A tryptophan, set in a helix among small, hydrophobic and charged neighbours, is the most distinctive residue of this site on a LuxR family transcriptional regulator from Xanthomonadaceae. The binder is a nanobody, numbered sequentially along its chain. However plausible, the structures and binding effects here are all computed, not measured.

Target: MPPLRIALVDDHPIVRSGFRQLLEMEPGWTVTAEIGSARELGAWMLGGACDVMVMDLTLPDGDGLVLIRHVLAQRPGLAVVVLSMHDGMLFVQDALSAGARGYVTKRAAPDELVDAIRAVSAGEVYLGTDVRTQGNDGEQGGQEHLLPELTLREAQVFLLLARGHSVARVAATIGISNKTAYAHRANIYQKLQLRSDFQLHELALKRGLVS

Starting binder: QVQLQESGGGLVQAGGSLRLSCAASGRTFSIDIMGWYRQAPGKEREFVATIDKDGSTLYADSVKGRFTISRDNAKNTVYLQMNSLKPEDTAVYYCAAMVYPGDSPDYDWEGWLAYWGQGTQVTVSS

Modelled complex:
Amino acid sequence: MPPLRIALVDDHPIVRSGFRQLLEMEPGWTVTAEIGSARELGAWMLGGACDVMVMDLTLPDGDGLVLIRHVLAQRPGLAVVVLSMHDGMLFVQDALSAGARGYVTKRAAPDELVDAIRAVSAGEVYLGTDVRTQGNDGEQGGQEHLLPELTLREAQVFLLLARGHSVARVAATIGISNKTAYAHRANIYQKLQLRSDFQLHELALKRGLVS
Amino acid sequence: QVQLQESGGGLVQAGGSLRLSCAASGRTFSIDIMGWYRQAPGKEREFVATIDKDGSTLYADSVKGRFTISRDNAKNTVYLQMNSLKPEDTAVYYCAAMVYPGDSPDYDWEGWLAYWGQGTQVTVSS
Repeated sequence: MPPLRIALVDDHPIVRSGFRQLLEMEPGWTVTAEIGSARELGAWMLGGACDVMVMDLTLPDGDGLVLIRHVLAQRPGLAVVVLSMHDGMLFVQDALSAGARGYVTKRAAPDELVDAIRAVSAGEVYLGTDVRTQGNDGEQGGQEHLLPELTLREAQVFLLLARGHSVARVAATIGISNKTAYAHRANIYQKLQLRSDFQLHELALKRGLVS
Repeated sequence: QVQLQESGGGLVQAGGSLRLSCAASGRTFSIDIMGWYRQAPGKEREFVATIDKDGSTLYADSVKGRFTISRDNAKNTVYLQMNSLKPEDTAVYYCAAMVYPGDSPDYDWEGWLAYWGQGTQVTVSS
């Protein structure tokens, strides 16, 4: 088994410690970094090394989806596994679009994280079973919850706006400029015949995309 | 904007100790993280340790348990206490200071401001 260097990025020290123990039971696997914030990740990236990065989407000072894209811009060959509380298909699609190769919920991680890391280090894509089950159960709903008029990026922007994020927060979340985020919103308005964020939220409620 | 001056390097026998210091001057109120990086001949620069303004630390696995980073905010100085030194620790050690832009809508890792010292040589003889 080739040696494997793993970086854990999560702001919950108990969760990180538990996953470190789980992963280091595997022969040749070493957790070489435990990183608790976006600031720490940035500093570590100046000289740190790993073969696989396990990243929580939620950090106290940054958005994990945005961070994935920036990490991969600097390290395109790095295998990234997302570890998340969220099991919604939009989050999975966003993570895969950012370049992640694995997505596992924190609930499934005790049973599946080892398998996910093994798969992504071999160049494969891994989706956790409860994420795949959500997609299967939402066969009809998955198609109905996506807006077929929109590109994947526009759908990302739509759903974040519908959840109450400002354009600036949306831009930060998906790692684009404010100017580009405003352009996506304008395109969404045109394609969906909307005139305001209020109408956007009303549409999202009607389609069951938000609560 | 931020100037960094390292000191404390030198020659030491395996198993020995050294303490590196790095004093920051200039616009030091904006520094979020200070840290140490090292580069051995013919190798890429390698992360060693960081400490943020609240004292939270991060270490490379290869030095964990042997090295301790600390920070004196009043003196704008970061220290690296290096114990149980090995020949593999031989490198030029660089101090870095980082300013994190925070919640900028155009957030970009390439936009981080990293300031580097000139480096101090650490040589560990076998």

## Candidate 1

Q: Is the M98→I variant worse at binding than the starting design?

A: No, it is predicted to be far better, and becomes the running best. In CDR3, both side chains rest on target A43 and L46, while binder Y107 loses its contacts with target H70. The stiffer, branched isoleucine may fit this hydrophobic patch better, but the contacts alone don't explain the gain.

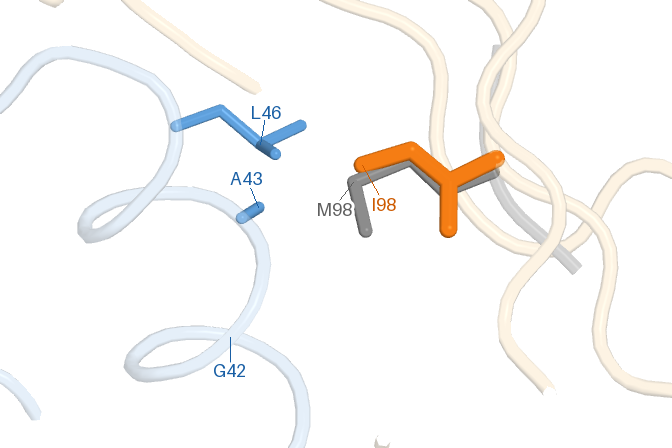
M98→I beside target G42, A43 and L46, with the old side chain gray, the new one orange and target residues blue. In every panel, a dashed line is a polar contact in that particular model; the text follows the consensus of the predictions, so the two can differ.

## Candidate 2

Q: Do T50→W and W109→Y reduce binding to the target?

A: Yes, predicted binding falls sharply, and no reliable complex emerges. Binder T50, in CDR2, only grazes target A43, while W109, in CDR3, covers target L41, G42, L67, H70 and V71. Tryptophan may be too bulky at 50, though either mutation could be responsible.

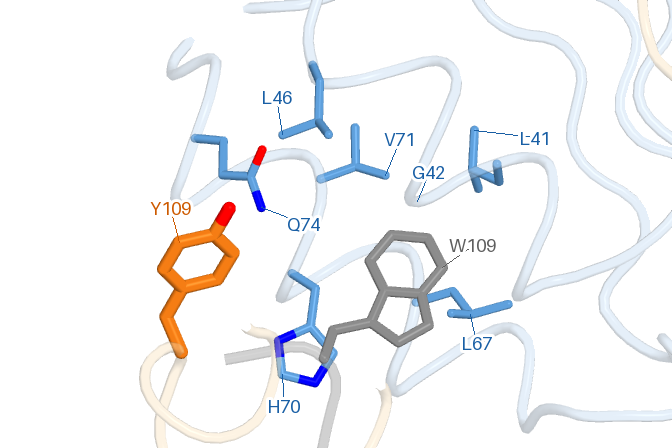
W109→Y overlaid on the earlier pose, near target G42, L67, H70 and V71.

## Candidate 3

Q: If we swap in T50→W, W109→L and W112→N, does the binder hold on any differently?

A: Yes, it is predicted to hold far worse, with no dependable placement. The mutations remove two rings, W109 from around target L67 and H70 and W112 from target R39 and G42. The recurrence of T50→W suggests crowding near target A43 without proving it.

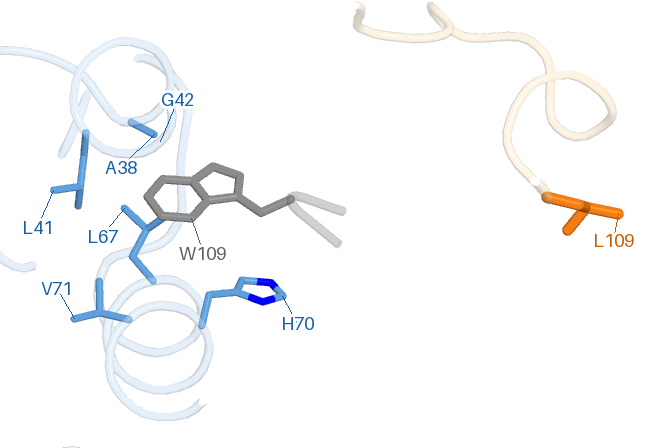
W109→L overlaid on the earlier pose, near target G42, L67 and H70.

## Candidate 4

Q: Is the variant with E110→N and W112→H worse at binding than the running best?

A: No, they are predicted to be comparable, and the running best stays. In CDR3, position 110 lets go of target H70, and 112 of target R39 and G42. New contacts may compensate, including those of binder Y107 with target A38 and L67.

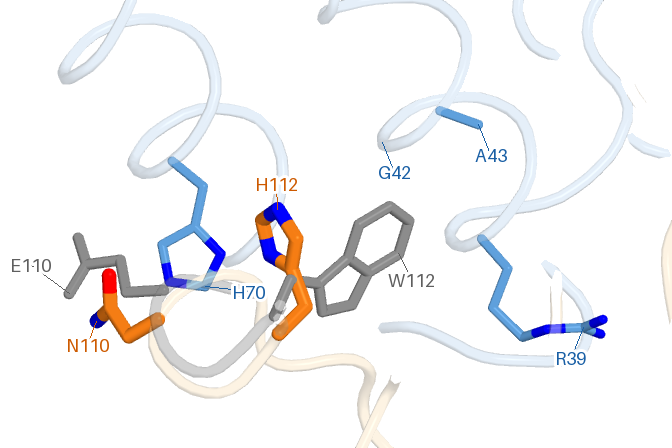
W112→H and E110→N with target R39, G42, A43 and H70.

## Candidate 5

Q: Does Y100→D reduce binding?

A: Yes, the computed loss is large, and the pose becomes uncertain. Binder Y100, in CDR3, lies against target R39. Aspartate could in principle pair with that arginine, but it removes the ring and may be repelled by target E40 and D61.

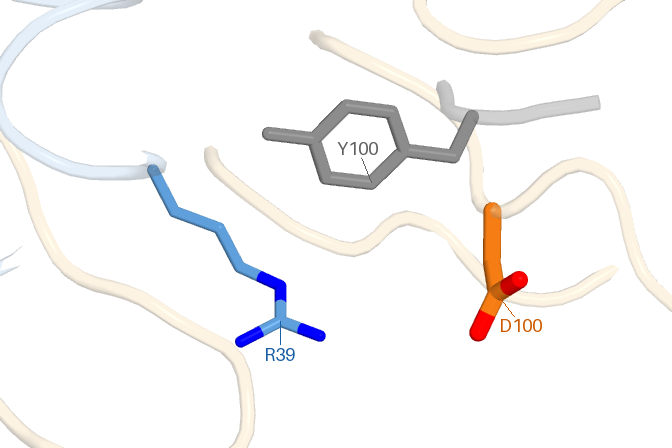
Y100→D overlaid on the earlier pose, beside target R39.

## Candidate 6

Q: With T50→K and S56→T, does the binder hold on any differently?

A: Yes, its predicted hold is far weaker, with no convincing pose. In the running best, T50 brushes target A43, and S56, also in CDR2, hydrogen-bonds to target E40. A long, charged lysine may not fit, or threonine's methyl may disturb that bond.

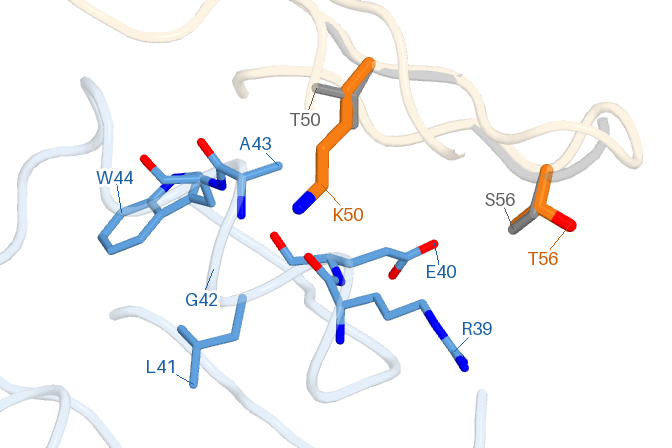
T50→K and S56→T overlaid on the earlier pose, near target E40, A43 and W44.

## Candidate 7

Q: Is the variant with D108→T and W112→Q a worse binder than the running best?

A: No, it is predicted to be better, and both mutations carry forward. Binder D108 has no steady partner, whereas T108 just reaches target D61. Q112 trades the ring's packing against target R39 and G42 for light contact with G42, A43 and L46. Less bulk may suit this helix, but such faint contacts explain little.

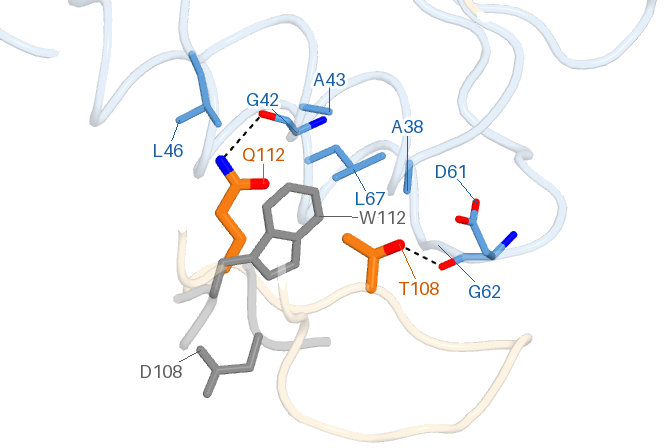
W112→Q and D108→T with target G42, A43, L46 and D61.

## Candidate 8

Q: Does E110→H reduce binding?

A: No, predicted binding holds, and the running best is unchanged. Binder E110 only skims target H70 and histidine finds no lasting partner, so little seems to be at stake.

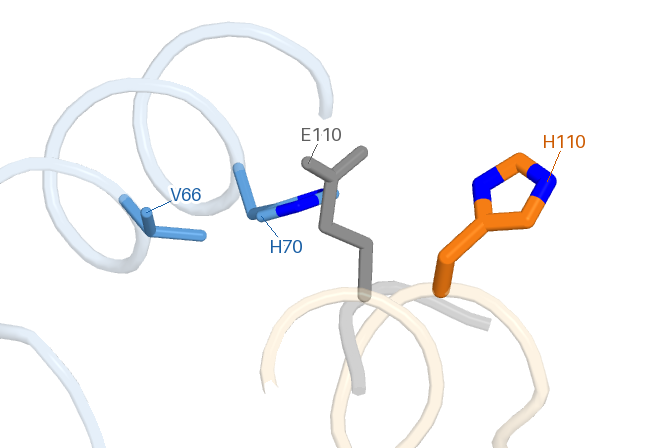
E110→H near target V66 and H70.

## Candidate 9

Q: If we swap in D32→F and S56→T, does the binder's grip change?

A: Yes, the modelled grip is far weaker. Binder D32, in CDR1, forms a salt bridge with target R39 that phenylalanine cannot replace, and T56 loses serine's hydrogen bond to target E40. The binder shifts, and its I33 leaves target A43. Both polar losses may matter.

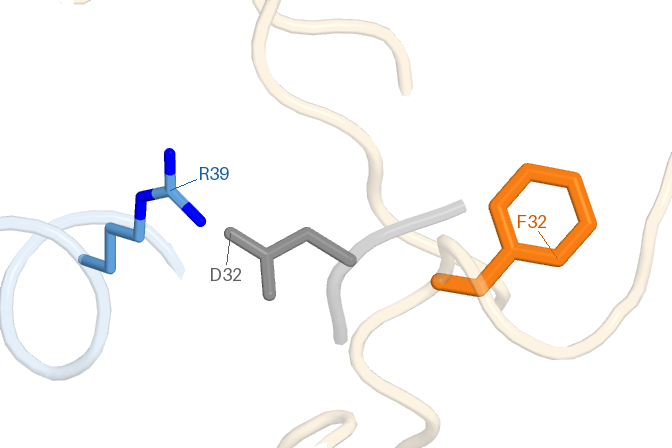
D32→F with target R39.

## Candidate 10

Q: Is the variant with W109→L and Q112→M worse at binding than the running best?

A: No, it is predicted to be better, and takes over as the running best. By now binder W109 has no stable contact, whereas leucine settles against target G42, L67 and H70. M112 turns glutamine's light touch into packing against target G42 and L46. Either could improve the hydrophobic fit.

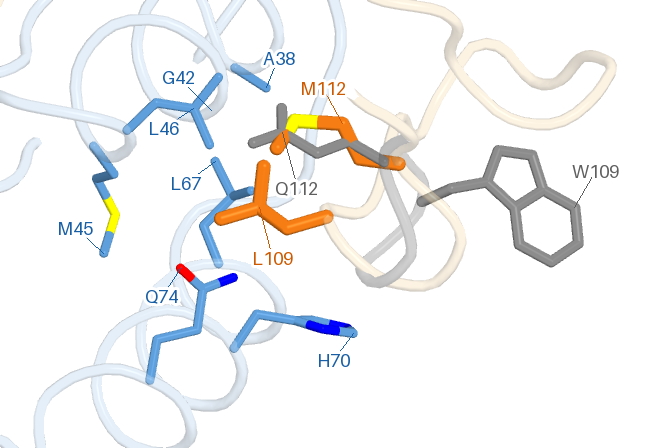
W109→L and Q112→M near target G42, L46, L67 and H70, with the old binder overlaid on the new pose.

## Candidate 11

Q: Does E110→Q reduce binding?

A: No, computed binding is about the same, and E110 stays. Both side chains lean on target H70, suggesting that the negative charge is dispensable.

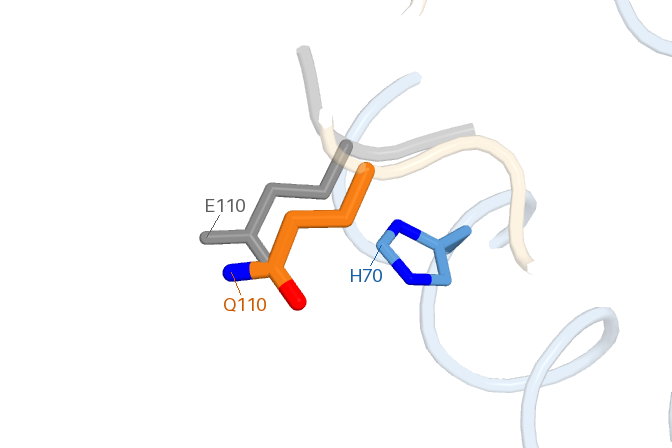
E110→Q beside target H70.

## Candidate 12

Q: With I33→L, Y107→F and L109→Y, does the binder hold on any differently?

A: Yes, it is expected to hold far worse. In the running best, I33 meets target R39 and A43, Y107 meets target R39 and D61, and L109 meets target G42, L67 and H70. The pose shifts and all three positions lose their contacts, so no single mutation can be blamed.

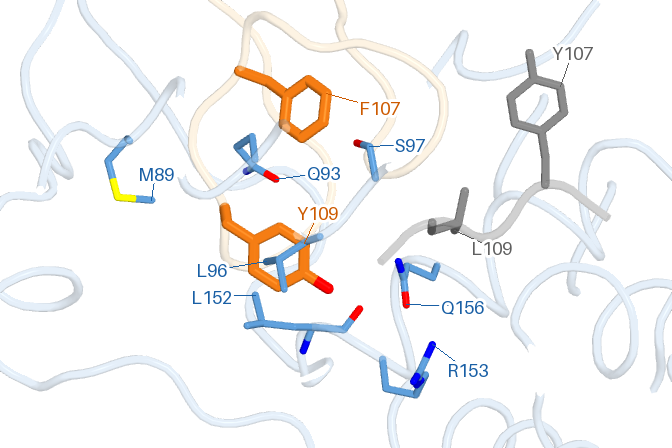
L109→Y and Y107→F with target M89, Q93, L96 and R153, the old binder overlaid on the new pose.

## Candidate 13

Q: Is the variant with P101→E, T108→D and M112→Q worse at binding than the running best?

A: No, it is predicted to be better, and all three mutations are kept. Q112 gives up methionine's contact with target L46 but hydrogen-bonds to the backbone of target G42. Position 108 touches target H70 either way, and 101 has no steady partner before or after.

Elsewhere in CDR3, D106 reaches target G62, Y107 reaches target A38 and the L109 backbone bonds to target H70, while Y100 releases target R39 and A43. The gain may come from the whole loop resettling.

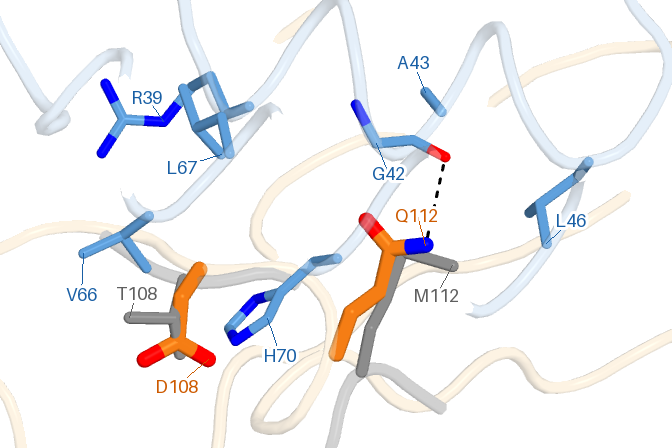
M112→Q and T108→D with target G42, L46 and H70.

## Candidate 14

Q: Do I33→R and Q112→S reduce binding?

A: Yes, predicted binding drops steeply, leaving no trustworthy pose. Binder I33 sits against target R39 and A43, where another arginine could be crowded and repelled. Serine may also be too short to keep glutamine's bond to target G42.

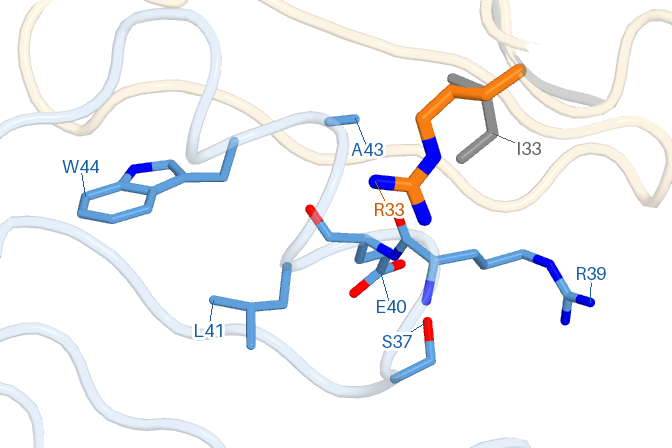
I33→R overlaid on the earlier pose, near target R39, E40 and A43.

## Candidate 15

Q: If we swap in L109→F and Q112→W, does the binder hold on any differently?

A: Yes, its predicted hold weakens. Both rings touch the target, F109 at G42, L67 and H70 and W112 at G42 and A43, but the hydrogen bonds to H70 and G42 disappear. Binder D108 and E110 also leave target H70. The added bulk may unsettle the loop, outweighing a new salt bridge from binder D52 to target R39.

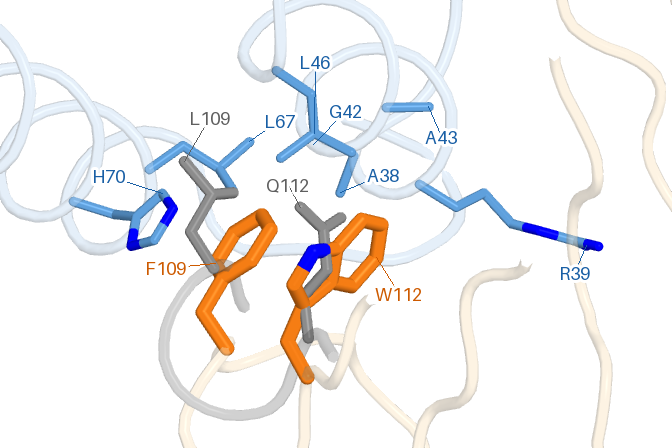
L109→F and Q112→W with target G42, A43, L67 and H70.

## The overall best

Candidate 13 is the best design, predicted to bind far better than the start, with a confidently modelled interface. Its net mutations are M98→I, P101→E, W109→L and W112→Q.

Sequence: QVQLQESGGGLVQAGGSLRLSCAASGRTFSIDIMGWYRQAPGKEREFVATIDKDGSTLYADSVKGRFTISRDNAKNTVYLQMNSLKPEDTAVYYCAAIVYEGDSPDYDLEGQLAYWGQGTQVTVSS

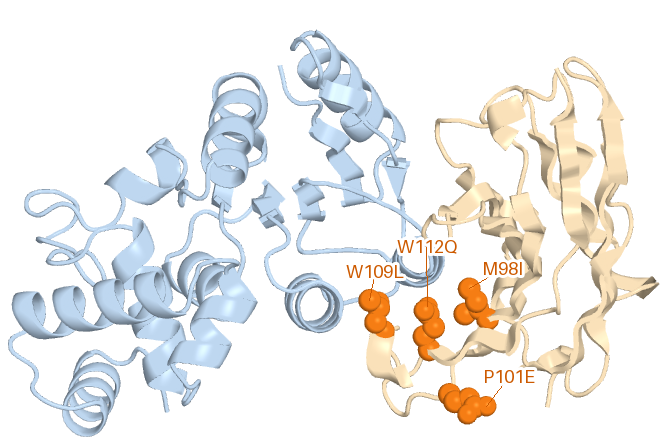
The final complex, with the target pale blue, the binder pale orange and side chains that differ from the start as orange spheres.

## What this target wants

The predictions favor hydrophobic cover for target A43, W44 and L46. The clearest evidence is for isoleucine at binder 98, with Y37, F47, L58 and W116 supplying untested contacts. Around target R39 and E40, they favor keeping the binder's acidic D32, branched I33, small polar S56 and aromatic Y107. Toward target G42 and H70, they favor leucine at 109 with a hydrogen-bonding glutamine at 112. Binder position 110 tolerates several polar residues.

They argue against aspartate at 100 and, less certainly because these mutations come in combinations, against large side chains at 50, arginine at 33, phenylalanine at 32, threonine at 56, tyrosine at 109, and paired aromatic rings at 109 and 112.